Engineer: The starting design is an 84-residue minibinder against a GNAT family acetyltransferase from Actinomycetes. How does it sit?

Target: MHLEMTLIDSAAQSARWVQKPFGNTRGFNPNWWVGSAKSPAVWCSVTDAAMGEVARAQVKTRSLVGVAYPTRRVPVGGATEIHLLEVREDLRRGCRGIGRAVVAMLEEAFPGPLLALSLDATSDGFWRRLGWNEHDHEDAAGRRAEGARPPANLFESVRS

Starting binder: MKVVFDVFYDDAREVFDDIKEILEKHAKEEDIEELEVVAENMIFIIVDVPDEEAFELVLNFVNDVRRRYKGDRSMYVSVQLLEE

Analyst: The binder's fourth strand pairs with the target backbone at Arg62 and Leu64, while its second helix covers target Leu64, Val67 and Ala68. Its sheet also meets target Lys38, Ser39, Lys60 and His83. Every structure and binding effect here is computed, not measured. Each variant is compared with the reference, the best design so far.

Engineer: Binder Phe44, in the third strand, rests against target Lys38 and Ser39. Would skipping Phe44 to Gln mean missing a better binder?

Analyst: No, predicted binding falls sharply, and no reliable bound structure emerges. A flexible, polar glutamine probably cannot replace the ring's broad packing surface.

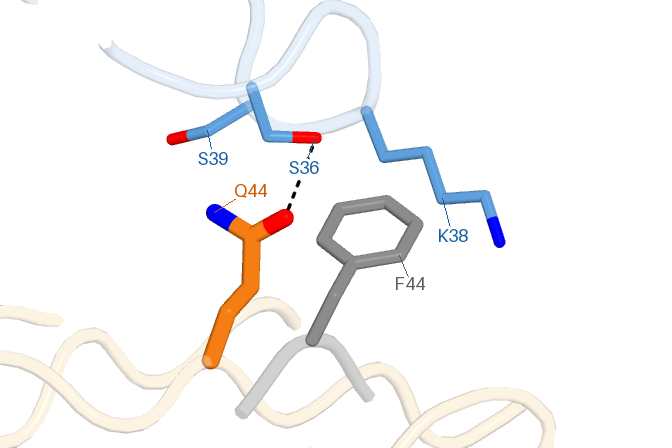
Phe44 to Gln near target Ser36, Lys38 and Ser39, with the old side chain gray, the new one orange and target residues blue. Throughout, dashed lines are the polar contacts of just the one model drawn; only those that persist from model to model count as bonds in the text.

Engineer: Binder Gln80, in the fourth strand, hydrogen-bonds to target Ser39 and the Pro40 backbone, and lies against Pro40 and Lys60. Quick check on Gln80 to Tyr: gain, loss or wash?

Analyst: A large predicted loss. The binder's placement becomes uncertain, so I can only infer that a bulky ring fits poorly where the slim amide made its bonds.

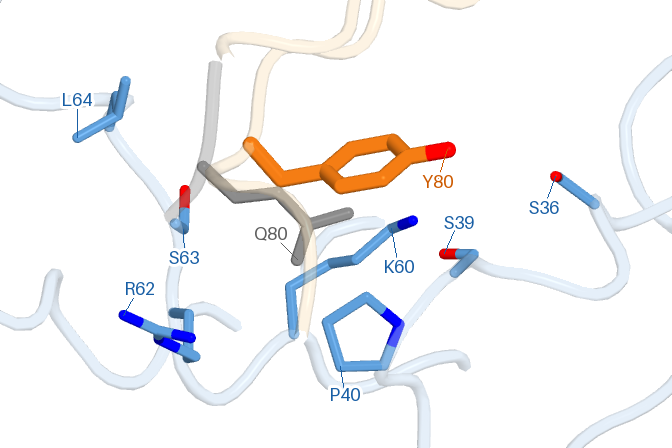
Gln80 to Tyr, with target Ser39, Pro40 and Lys60.

Engineer: Next along that strand, Leu81 pairs with the backbone of target Arg62 and touches Arg62, Leu64 and Gly77. What does Leu81 to Val do to binding?

Analyst: It is predicted to strengthen, and this variant becomes the reference. Valine keeps the pairing and the packing on target Arg62 and Leu64, and adds a backbone hydrogen bond to Arg62. Its branched shape favors strands, which may steady the pairing.

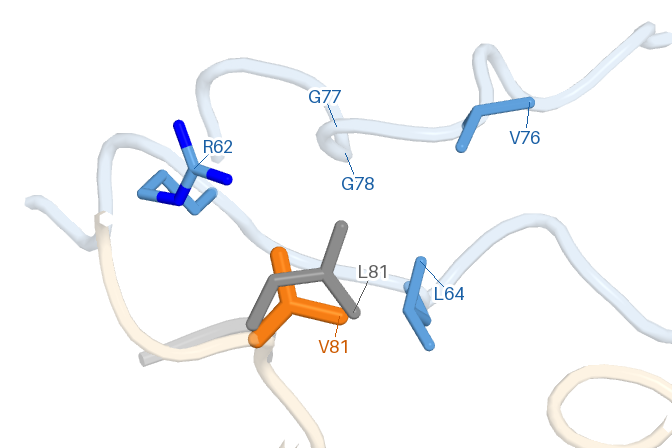
Leu81 to Val, with target Arg62, Leu64 and Gly77.

Engineer: Binder Ala54, in the second helix, has no lasting contact with the target. Suppose Ala54 to Val were present. Would the binder be poorer?

Analyst: No, it is predicted to be better, so Val54 joins the reference. It only grazes target Leu64, but binder Phe55 trades Leu64 for target Val76, and binder Arg73 bonds to the target's Leu119 backbone. The benefit may be indirect, through how the helix settles.

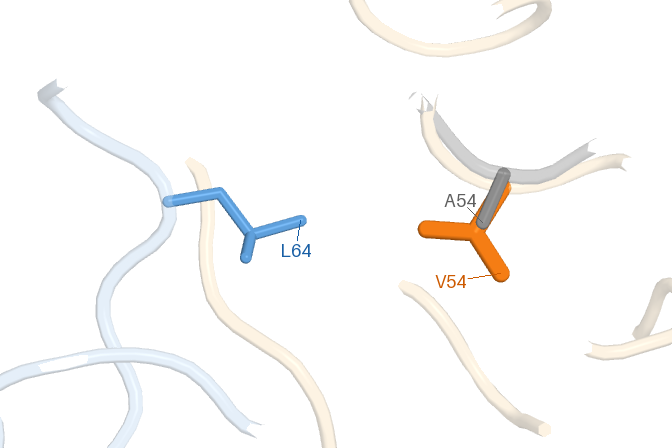
Ala54 to Val, with target Leu64.

Engineer: Binder Ser78, in the fourth strand, hydrogen-bonds to target Lys60 and touches His83. Is the Ser78 to Tyr variant a poorer binder than the reference?

Analyst: Yes, poorer in the prediction. Tyrosine bonds to target Ser63 and Glu81 and packs on Lys60 and His83, but the Lys60 hydrogen bond goes, and binder Phe8 loses its contact with His83. The ring may crowd a spot that suits something small.

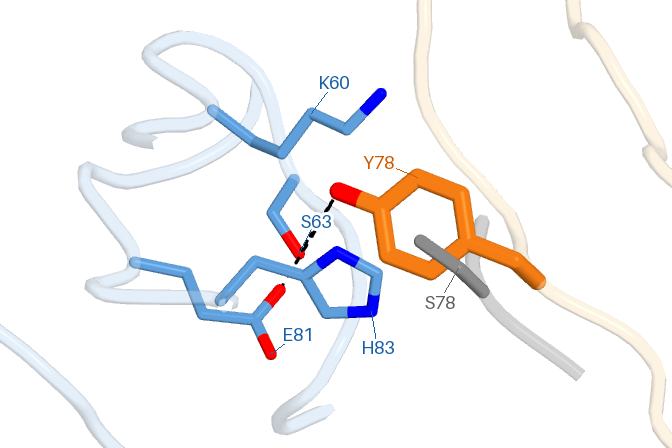
Ser78 to Tyr, with target Lys60, Ser63, Glu81 and His83.

Engineer: Take Phe44 to Tyr, Arg66 to Gln and Val81 to Trp together. On the target, Phe44 touches Trp17, Lys38 and Ser39; Arg66, in the second helix, bonds to His137; and Val81 meets Arg62, Leu64 and Gly77. Does the combination improve complementarity?

Analyst: No, modelled binding worsens. Tyr44 bonds to the target's Lys38 backbone but leaves Trp17, Gln66 switches to target Tyr69 and Arg143, and Trp81 adds a bond to the target's Gly77 backbone. Meanwhile, binder Phe55 loses target Val76, and binder Leu59 loses Val67 and Ala68. That lost packing may outweigh the new bonds, though no single mutation can be blamed.

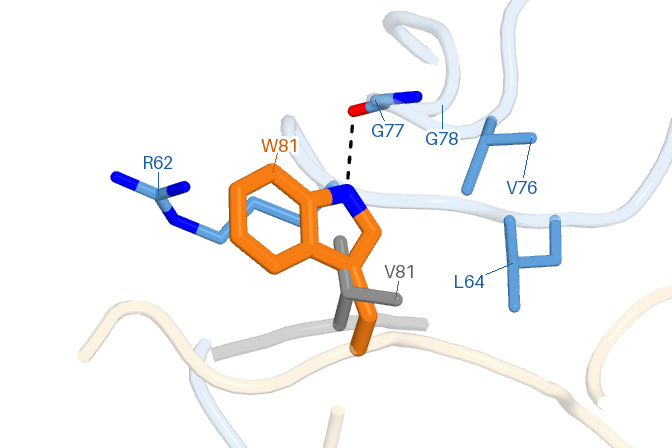
Val81 to Trp, with target Arg62, Leu64 and Gly77.

Engineer: Binder Val79, in the fourth strand, uses its backbone to bond with target Ser63 and Leu64, and also packs on Leu64. Would skipping Val79 to Pro mean missing a better binder?

Analyst: Yes, it is predicted to bind better, and Pro79 enters the reference. Proline lacks a backbone NH, and the Ser63 bond disappears, but the pairing with target Leu64 survives and packing extends to Val65. The ring may hold the strand in a suitable shape.

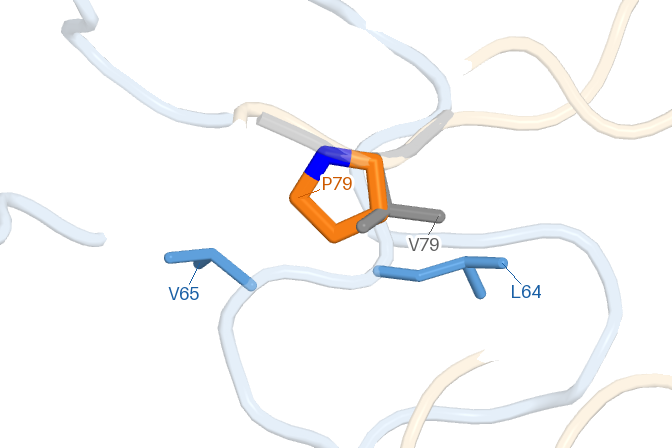
Val79 to Pro, with target Leu64 and Val65.

Engineer: Binder Lys70 sits in a loop, with no persistent target contact. Lys70 to Ala: gain, loss or wash?

Analyst: A predicted wash, so the reference stands. Alanine makes no regular contact either. Binder Arg66 is no longer close to the like charge of target Arg143, but that brings no evident benefit.

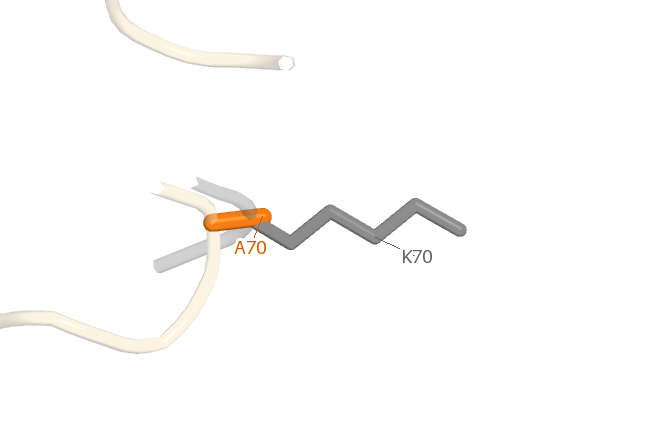
Lys70 to Ala, with no target residue near enough to draw.

Engineer: In the current reference, binder Gln80 still bonds to target Ser39 and the Pro40 backbone, and touches Lys60. What consequence does Gln80 to Tyr have here?

Analyst: Predicted binding weakens. This time there is a structure to read: tyrosine keeps the contacts with target Ser39 and Lys60 but misses the Pro40 backbone. Binder Ser78 also loses its bond to Lys60, and binder Leu59 leaves target Val67. Glutamine seems to fit this polar network better.

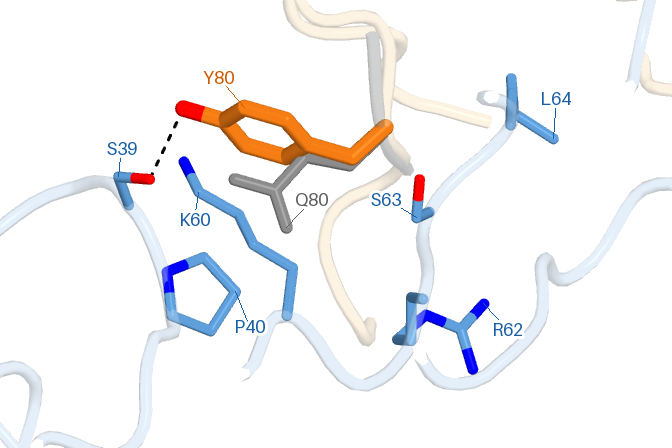
Gln80 to Tyr, with target Ser39, Pro40 and Lys60.

Engineer: Binder Val3, in the first strand, only brushes target Leu64. With Val3 to Lys, would the binder be poorer?

Analyst: Yes, far poorer by prediction. Lysine finds no stable target contact and the binder shifts, losing the packing of its Phe55 on target Pro75 and the salt bridge from its Arg66 to target Asp139. Valine's faint contact hardly explains that much; perhaps a charge here disturbs the binder's own hydrophobic packing.

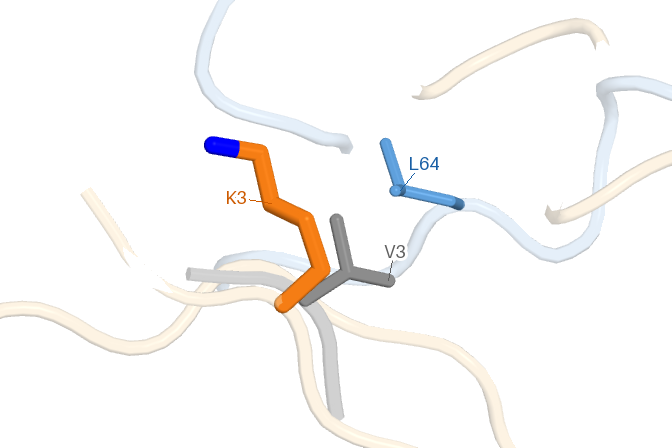
Val3 to Lys, with target Leu64.

Engineer: Binder Tyr76, in the fourth strand, hydrogen-bonds to target Glu81 and lies against His83 and Leu117. Does the Tyr76 to Leu variant bind more poorly than the reference?

Analyst: No, the two are predicted to be about equivalent, and tyrosine stays. Leucine gives up those contacts and packs on target Leu119 instead. Either the new packing compensates, or the old contacts contribute little.

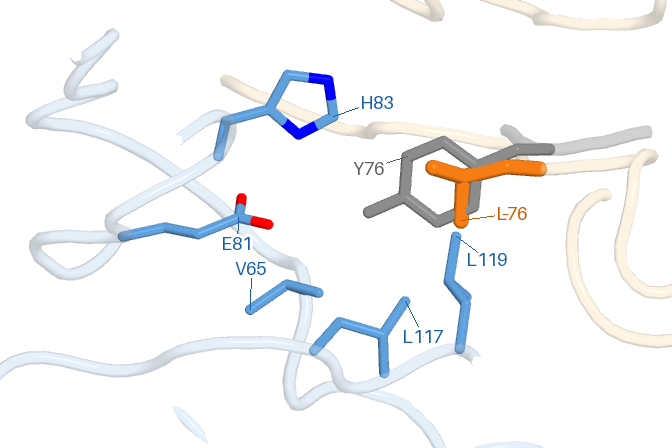
Tyr76 to Leu, with target Glu81, His83, Leu117 and Leu119.

Engineer: Now combine Leu59 to Glu, Gln80 to Tyr and Val81 to Leu. On the target, helical Leu59 covers Val67 and Ala68; Gln80 bonds to Ser39 and Pro40; and Val81 meets Arg62, Leu64 and Gly77. Is the fit improved?

Analyst: No, computed binding declines. Glu59 abandons the hydrophobic contacts and sits near target Glu138, another negative charge. Tyr80 bonds to target Ser39 and Lys60 but not Pro40, while Leu81 keeps valine's contacts. Glu59 looks unfavorable, but Tyr80 already fares worse alone, and so did Leu81 against valine, so I cannot apportion the loss.

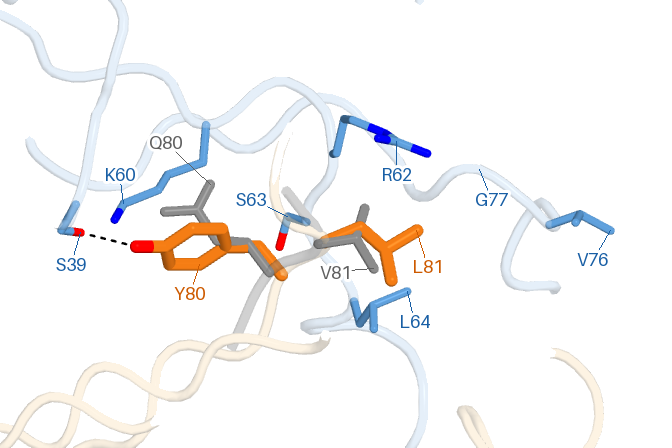
Val81 to Leu and Gln80 to Tyr, with target Ser39, Lys60, Arg62 and Leu64.

Engineer: Back to binder Tyr76, which contacts target Glu81, His83 and Leu117. Would skipping Tyr76 to Met mean missing a better binder?

Analyst: No, it is predicted to bind about the same, leaving the reference unchanged. Methionine only skims target His83 and Leu119. Together with the leucine result, that suggests tyrosine's ring and hydroxyl are dispensable.

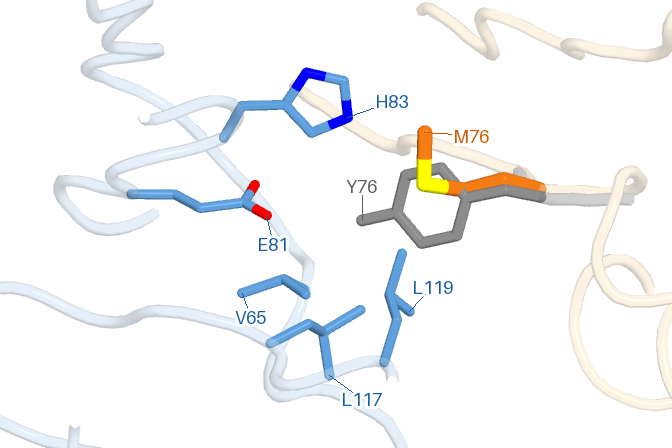
Tyr76 to Met, with target Glu81, His83, Leu117 and Leu119.

Engineer: Binder Val81 pairs with the backbone of target Arg62 and packs on Arg62, Leu64 and Gly77. Val81 to Asp: gain, loss or wash?

Analyst: A large predicted loss. Aspartate keeps the pairing and forms a salt bridge with target Arg62, but loses Gly77. Binder Met1 also leaves target Val76, and binder Phe55 leaves Pro75 and Val76. Stripping water from a charge beside this hydrophobic patch probably costs more than the bridge repays.

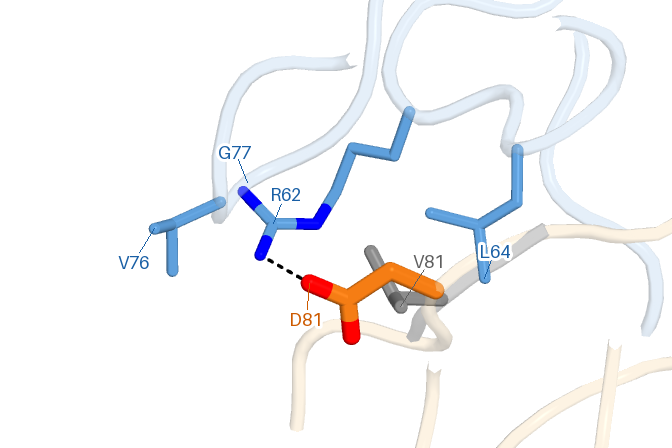
Val81 to Asp, with target Arg62, Leu64, Val76 and Gly77.

Engineer: Consider Arg66 to Glu, Lys70 to Ala and Tyr76 to His together. Binder Arg66 forms a salt bridge with target Asp139 but lies near Arg143. Binder Lys70 has no regular partner, and Tyr76 meets target Glu81, His83 and Leu117. What happens to binding?

Analyst: It is predicted to strengthen, and all three mutations enter the reference. Glu66 forms a salt bridge with target Arg143, Ala70 lightly touches target Ala148 and Arg149, and His76 hydrogen-bonds to target His83. Binder Arg67 gains a bridge to target Glu146, though it also nears Arg143. Turning repulsion into attraction at position 66 is a plausible reason, especially as Ala70 alone makes little difference, but neither Glu66 nor His76 is tested separately.

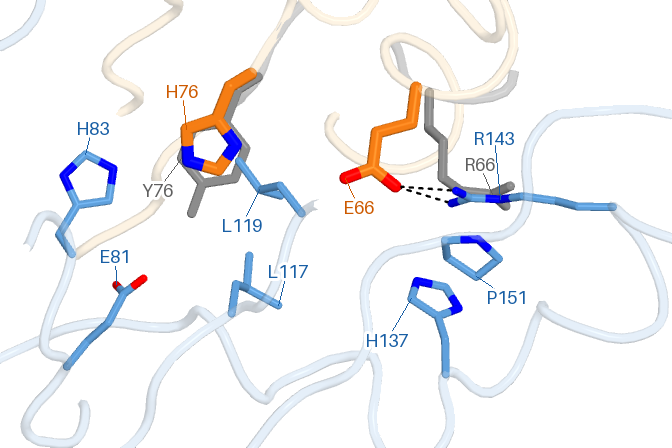
Tyr76 to His and Arg66 to Glu, with target Glu81, His83, His137 and Arg143.

Engineer: Which design is best overall?

Analyst: That last variant, predicted to bind far better than the start. It carries Ala54 to Val, Arg66 to Glu, Lys70 to Ala, Tyr76 to His, Val79 to Pro and Leu81 to Val, and its interface is modelled with confidence.

Final binder: MKVVFDVFYDDAREVFDDIKEILEKHAKEEDIEELEVVAENMIFIIVDVPDEEVFELVLNFVNDVERRYAGDRSMHVSPQVLEE

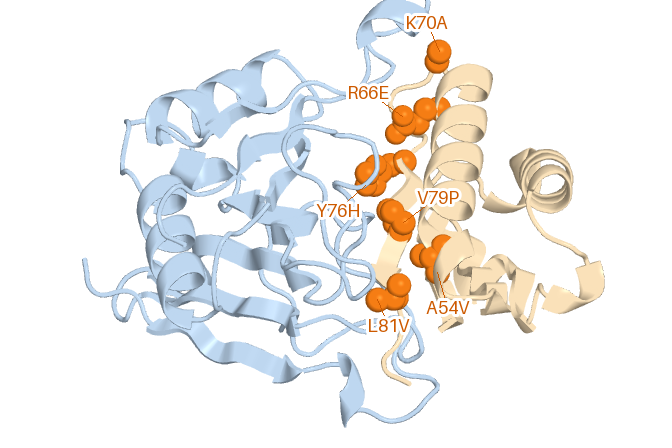
The whole final complex, with the target pale blue, the binder pale orange and side chains that differ from the start as orange spheres.

Engineer: So what does this target want from a binder?

Analyst: The predictions favor backbone pairing with target Arg62 and Leu64, carried by a rigid proline at binder position 79 and a compact, hydrophobic valine at 81. Between them, binder Gln80 bonds to target Ser39 and Pro40, while small, polar Ser78 and acidic Asp6 engage target Lys60.

They also favor binder Phe44 against target Lys38 and Ser39, and a hydrophobic helix face, with binder Val54, Phe55, Val58 and Leu59 around target Leu64, Val67, Ala68 and Val76. Pairing binder Glu66 with target Arg143 looks useful, though that evidence comes from a combination. Binder positions 70 and 76 appear tolerant.

On the binder, the predictions argue against tyrosine at 78 or 80, glutamine at 44, lysine at 3, aspartate at 81 and, less certainly, glutamate at 59. Here, a new hydrogen bond or salt bridge tends not to pay when it comes at the expense of hydrophobic packing.